The starting design is a 90-residue minibinder that lays a sheet of strands and its second helix against the target, a DUF433 domain-containing protein from Cyanobacteriota. All structures and binding effects described here are computed predictions, not experimental results.

Target: MSLQELKEKAYQLSVGDRLALISAVIQSLQNTPPIENWQYLVLRPHPWRRQLYIKGRKLLASTVWQDMTSNQMSPEQAAENWDLPLSAIYEALHYCESHQGLLKLEADEERHRLEAKGVPLEPTNAA

Starting binder: ERKLDIKFPDVDDEDFEEIVKAAKKLFRRNNIKNLILRLYKDDDDDDDDDDDYTLYLNVDGNIYLMYADKEELRSVFNSIRKFLKKLLKQ

Computed backbone of the complex, before any changes:
């Protein structure tokens, strides 16, 4: 379920149920460890994206991770390709491997937004 | 039925032209039934020219989705080009 789909379902709730939902979400955040412990990763302001970026660049950690995974790159090759310290590459790998649920949710949200803009991303009648 | 669908904004970039060329070459193979390549420019940015892009590639259900701002776009193009060249060698 995308974030947009979740928002749309939340609008169907009564005022009281929305307040209860807000309270539960706030309470869940009290149990989440701070993400400020990352040396090379930072949260950047964004309307809906919450995954981390490489510090000093508008580059998602997941972009580096996907390049490495899809192209079977070593960490050393990725460090050279992206002009990043090797330790930053290892940190991006660790972050992405430990946050797969978030990355999947946000990939689904990106796909949903592209489809809402009329960009067909999959064939409707596969042969 | 086979489908090739490539759509992008007006990007004058030789690296992206090579990506399009590689995608078309890959599609000419008989074993590829659907190939979708989209470069999408996010128009939600204000009057700045520093636009955000999303690159989407789907080859028979194998999906490659990358976000890129203008400064990182060349490196993302290099990544997708490598991926397409790898598929072409298979």
């Amino acid at each position: 379920m995308s974030l947009q789909e979740l928002k749309e379902k939340a609008y169907q709730l009564s005022v009281g149920d929305r307040l209860a939902l807000i309270s539960a979400v706030i309470q869940s955040l009290q149990n989440t460890p701070p993400i400020e412990n990352w040396q090379y990763l930072v949260l950047r302001p964004h309307p809906w994206r919450r995954q981390l970026y490489i510090k000093g660049r508008k580059l998602l950690a997941s972009t580096v991770w996907q390049d490495m995974t899809s192209n079977q790159m070593s960490p050393e090759q990725a460090a050279e390709n992206w002009d990043l310290p090797l330790s930053a590459i290892y940190e991006a790998l660790h972050y992405c491997e430990s946050h797969q649920g978030l990355l999947k949710l946000e990939a689904d949200e990106e796909r949903h937004r592209l489809e809402a803009k009329g960009v067909p991303l999959e064939p409707t009648n596969a042969a | 039925e086979r489908k090739l669908d490539i759509k992008f904004p007006d990007v004058d970039d030789e690296d992206f032209e090579e990506i399009v060329k590689a995608a078309k070459k890959l599609f000419r193979r008989n074993n590829i039934k659907n190939l979708i390549l989209r470069l999408y420019k996010d128009d939600d940015d204000d009057d700045d020219d520093d636009d955000d892009y999303t690159l989407y590639l789907n080859v028979d259900g194998n999906i490659y989705l990358m976000y890129a701002d203008k400064e990182e776009l060349r490196s993302v193009f290099n990544s997708i080009r490598k991926f397409l060249k790898k598929l072409l060698k298979q």

The binder's strands 2 and 3 meet the target from E110 to P123. Strand 4 crosses the middle of the site, with binder M66 against target T63, Q66 and D67. Helix 2 reaches target R57, S70, N71, N81 and W82. Each round alters the running best, and substitutions always refer to the binder.

Round 1 tries D44Y and S79K, and predicted affinity falls sharply. Binder D44 only grazes target K117, but binder S79 hydrogen-bonds to target D67. Lysine might seem a natural partner for that aspartate, yet it may be too long for the space. The variant has no reliable pose, so this remains a guess.

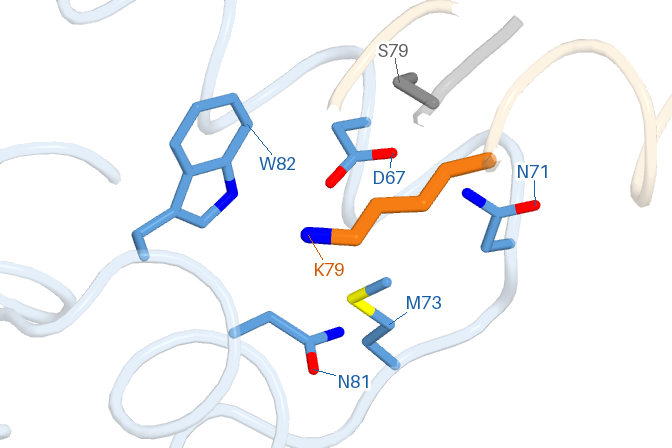
S79K near target D67, N71 and W82, with the old side chain gray, the new one orange and target residues blue. Only one of the repeated predictions is pictured each time, with dashes for its possible hydrogen bonds; the discussion ignores those that don't recur across predictions.

Round 2 combines V76K with K86Y, and predicted affinity drops steeply. Binder V76 lies at the edge of contact with target T63 and W82, while binder K86 hydrogen-bonds to the backbone of target S70. Burying a charge or losing that bond could each be costly, but again the model cannot place the variant with confidence.

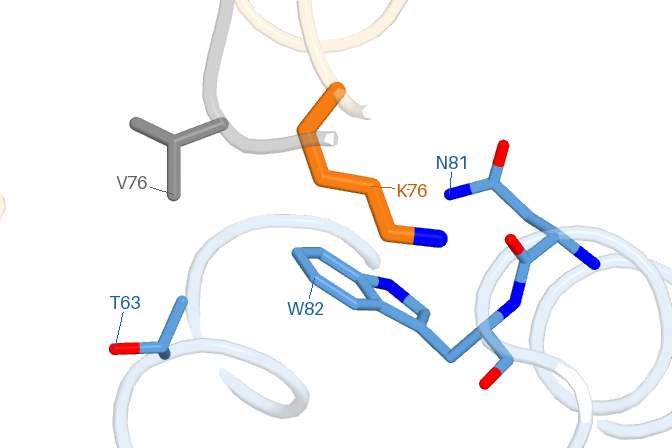
V76K laid onto the earlier pose, with target T63, N81 and W82.

With Y67R and K82R, round 3 brings a large fall in predicted affinity. Binder R67 still touches target R49 and L60, but now sets positive charge beside an arginine, which probably repels it. Binder R82 rests against target M73 and lacks the lysine's hydrogen bond to target N81.

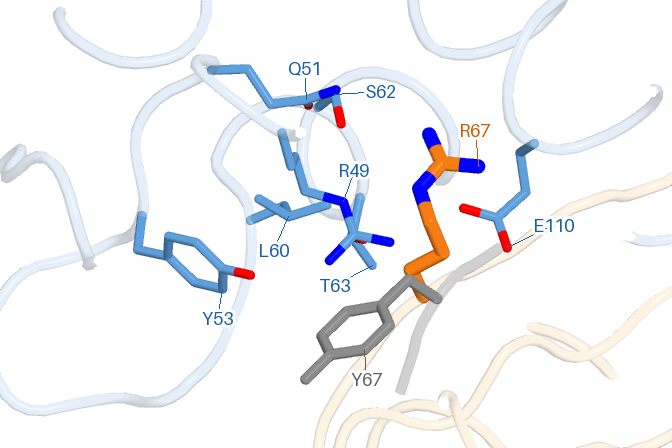
Y67R with target R49, L60 and T63.

In round 4, Y64M and F83Y raise predicted affinity. Binder M64 keeps the old contact with target S70 and lets go of Q66. Binder Y83, like the phenylalanine, lies against target S70 and has a backbone-mediated hydrogen bond to N71. These contacts do not explain the gain, and neither substitution can take sole credit. Both are carried forward in the new running best.

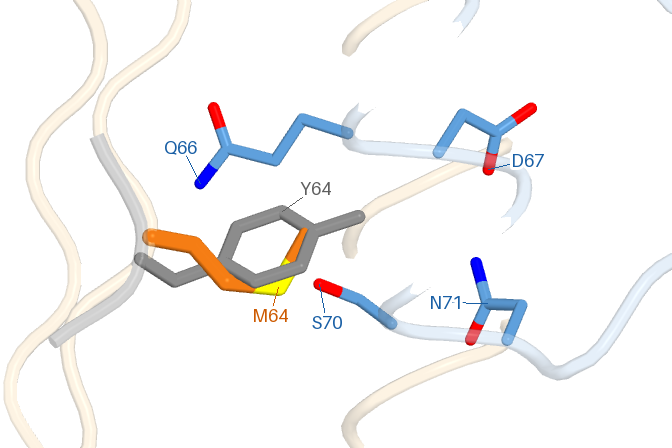
Y64M with target Q66 and S70.

Round 5 makes D5E and E72Q, and predicted affinity plunges. Binder D5 hardly reaches target P120, whereas binder E72 forms a salt bridge with target R57. Glutamine has nearly the same shape without the charge, so the missing bridge is a plausible cause, though no dependable pose emerges to confirm it.

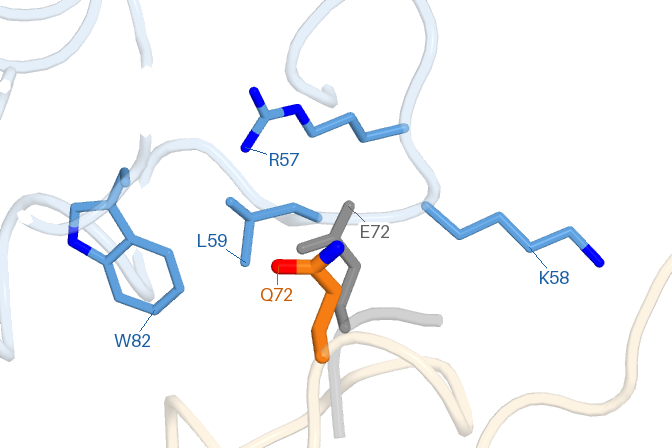
E72Q with target R57 and L59.

Y40Q and M64S follow in round 6, where predicted affinity is much lower. Binder Q40 still touches target L114, K117 and V119, but loses the tyrosine's hydrogen bond to K117. Binder S64 makes no lasting contact. Since both tyrosine and methionine reach target S70 from here, serine is probably too short.

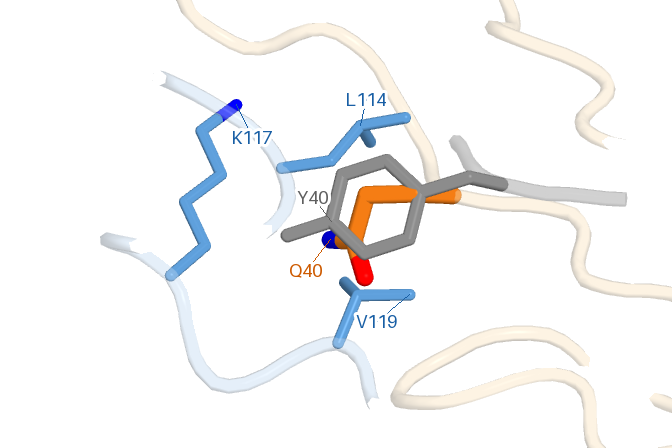
Y40Q with target L114, K117 and V119.

Round 7 tests D50Y and K82H, and predicted affinity falls. Binder Y50 finds new contacts with target P45, H46 and P47, where the aspartate had none. However, binder H82 touches target N71 instead of bonding to N81, and binder D52 loses its salt bridge to target K58. The added surface apparently does not repay these polar losses.

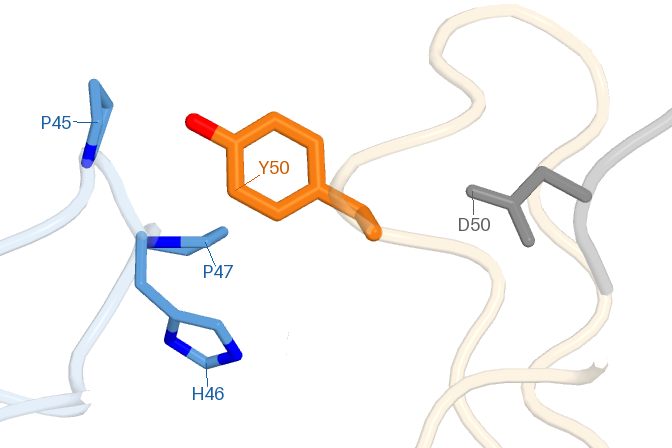
D50Y with the old binder laid onto the new pose, beside target P45, H46 and P47.

Round 8 introduces N58M and E72W, with a steep decline in predicted affinity. Binder M58 trades a hydrogen bond to the backbone of target L121 for contact with P123. Binder W72 lies against target R57, W82 and D83 but cannot form a salt bridge. Together with round 5, this suggests that charge matters more than bulk at binder position 72.

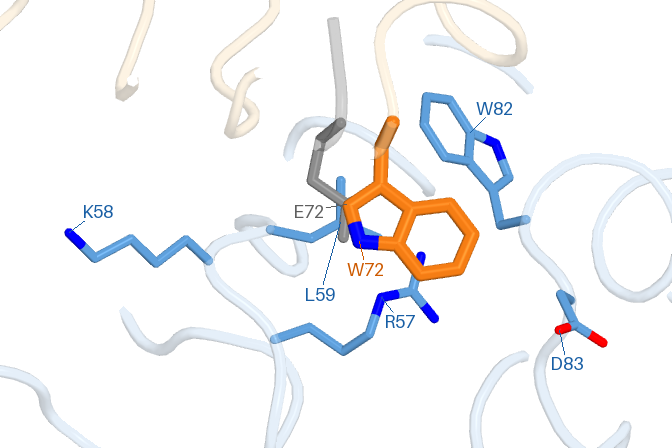
E72W with target R57, W82 and D83.

L65S and Y83T, in round 9, cut predicted affinity heavily. Binder S65 loses the leucine's contact with target E110, and binder T83 touches target N71 but no longer S70. The binder also shifts position and loses its hydrogen bonds to target L121. Shrinking both side chains may remove the support that holds it in place.

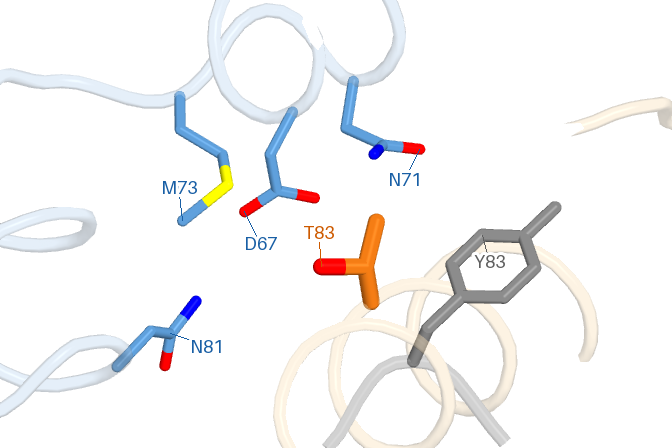
Y83T with the old binder laid onto the new pose, near target D67 and N71.

Round 10 pairs Y56S with Y67V, and predicted affinity goes down. Binder S56 scarcely reaches target L121, whose backbone the tyrosine hydrogen-bonded. Binder V67 keeps target L60 and gains a backbone-mediated bond to T63, but loses R49 and K58. Both replacements seem too small to span the same surface.

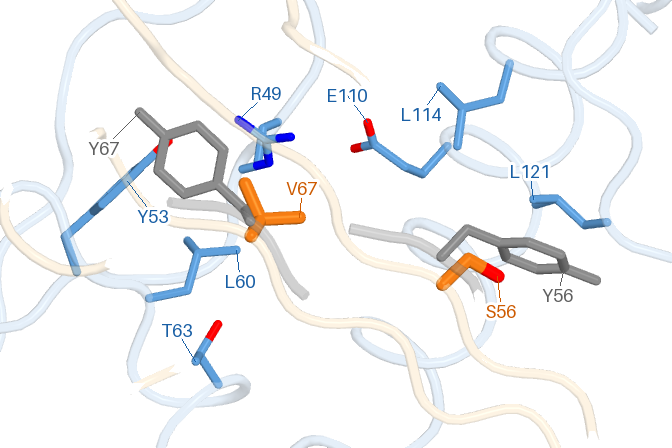
Y67V and Y56S with target R49, L60, T63 and L121.

Round 11, with R38K and M66Y, lowers predicted affinity greatly. Binder K38 gives up most of the arginine's contact with target V119 and P120. Binder Y66 gains a hydrogen bond to target D67 but loses Q66, and binder K86 switches from target S70 to Q72. A rigid ring may fit this central spot less well than flexible methionine.

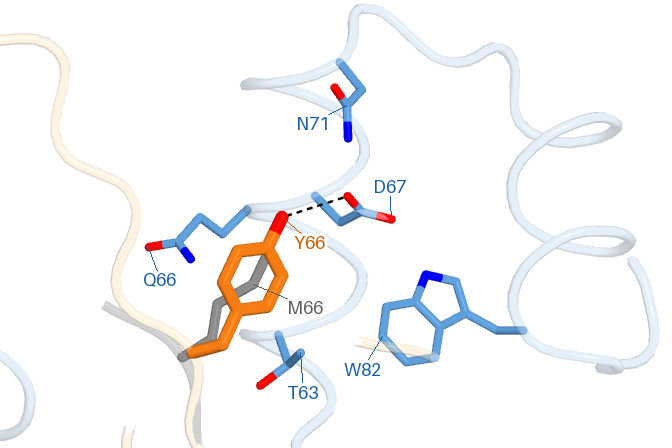
M66Y with target T63, Q66 and D67.

Round 12 tries Y67F and Y83W, and predicted affinity falls a long way. Binder F67, like valine before it, holds target L60 but loses R49 and K58, hinting that the tyrosine hydroxyl helps beside these basic residues. Binder W83 keeps the bond to target N71, yet both it and binder M64 lose target S70, perhaps because the larger ring disturbs their fit.

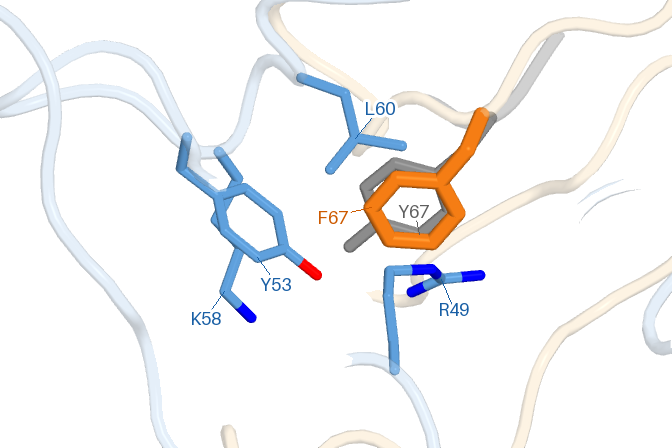
Y67F with target R49, K58 and L60.

With I63E and L65I in round 13, predicted affinity rises. Binder I63 only brushed target Q66, whereas the glutamate forms a salt bridge with target R111. Binder I65 keeps target E110 and adds contact with A107 and a backbone-mediated hydrogen bond to Q66. These gains appear to outweigh the loss of the bonds from binder Y56 and N58 to target L121. Both substitutions join the running best.

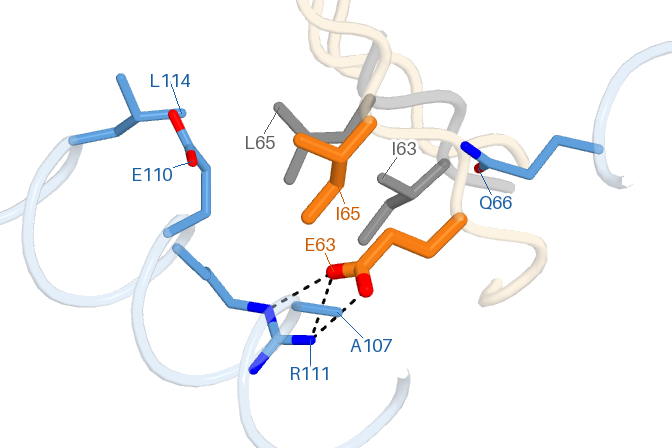
L65I and I63E with target Q66, A107, E110 and R111.

Round 14 makes Y56V and S75A, and predicted affinity declines. Binder Y56 now only skims target R111, and its valine replacement touches target L121. Binder A75 meets target W82 as serine did. The cost may be indirect, since binder T54 loses its hydrogen bond to target E110 and binder Y40 leaves target L114.

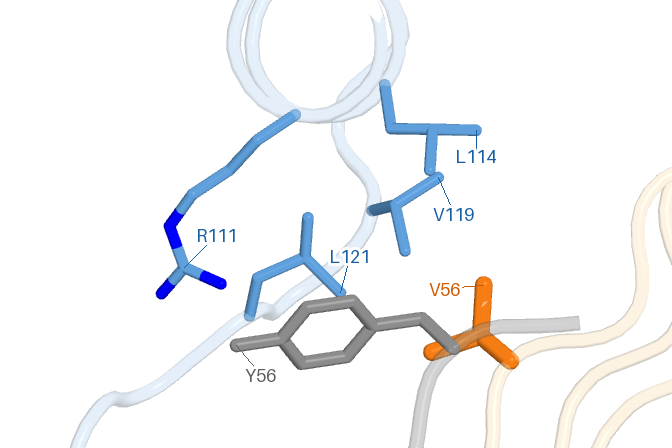
Y56V with target R111, L114 and L121.

D10S and E63D, in round 15, leave predicted affinity essentially unchanged. Binder position 10 has no stable target contact with either residue, and binder D63 preserves the salt bridge to target R111. The charge seems to count for more than the exact length. The running best keeps D10 and E63.

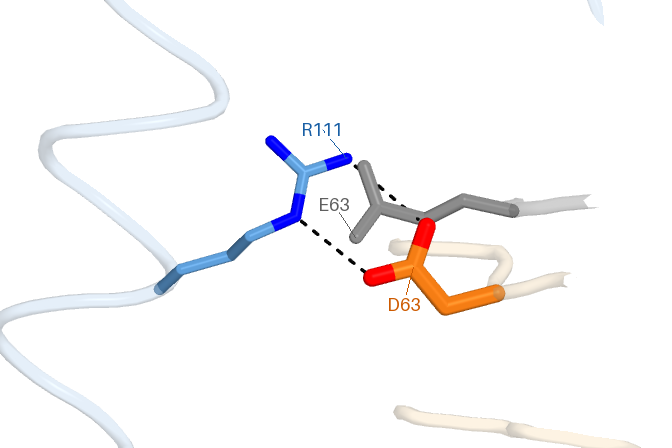
E63D with target R111.

Round 16 combines D69S and Y83F, and predicted affinity falls sharply. Binder S69 still touches target K58, but without a complementary charge. Binder F83 keeps the bond to target N71, while the pose moves, binder positions 64 and 83 lose target S70, and binder I65 loses target A107 and E110. Phenylalanine did reach target S70 in the starting design, so the missing hydroxyl may not be the whole cause.

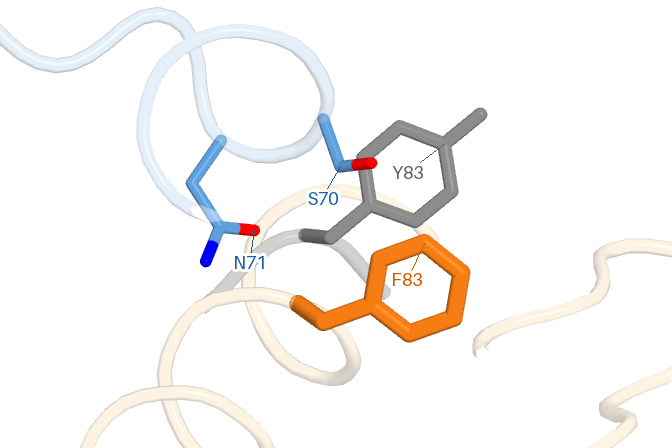
Y83F with target S70 and N71.

The best design overall comes from round 13 and carries I63E, Y64M, L65I and F83Y. Its predicted affinity is far above that of the start, and its interface is modelled with confidence.

Final binder: ERKLDIKFPDVDDEDFEEIVKAAKKLFRRNNIKNLILRLYKDDDDDDDDDDDYTLYLNVDGNEMIMYADKEELRSVFNSIRKYLKKLLKQ

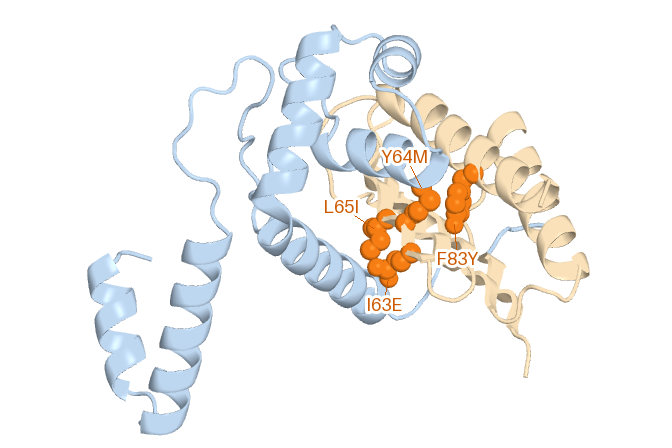
The final complex, with the target pale blue, the binder pale orange and side chains that differ from the start as orange spheres.

Because the substitutions came in pairs, the preferences of single positions are inferences. The predictions favor acidic binder residues facing the target's basic ones: glutamate or aspartate at 63 for target R111, glutamate at 72 for target R57, and aspartates at 45, 52 and 69 around target K58. Along strand 4 they favor methionine at 64 against target S70, isoleucine at 65 against target A107 and E110, methionine at 66 across target T63, Q66 and D67, and tyrosine at 67, which touches target L60 and hydrogen-bonds to K58 in the final model. Binder Y40 and T54 cover target L114, with T54 also bonding to target E110.

On helix 2, the favored binder residues are a small serine at 79 for target D67, tyrosine at 83 for target S70 and N71, and lysines at 82 and 86 for target N81 and the S70 backbone. The predictions argue against placing positive charge near target R49, removing the acid at binder position 72, shrinking binder positions 56, 64, 65, 67 or 83, and giving up established polar pairs for extra aromatic surface.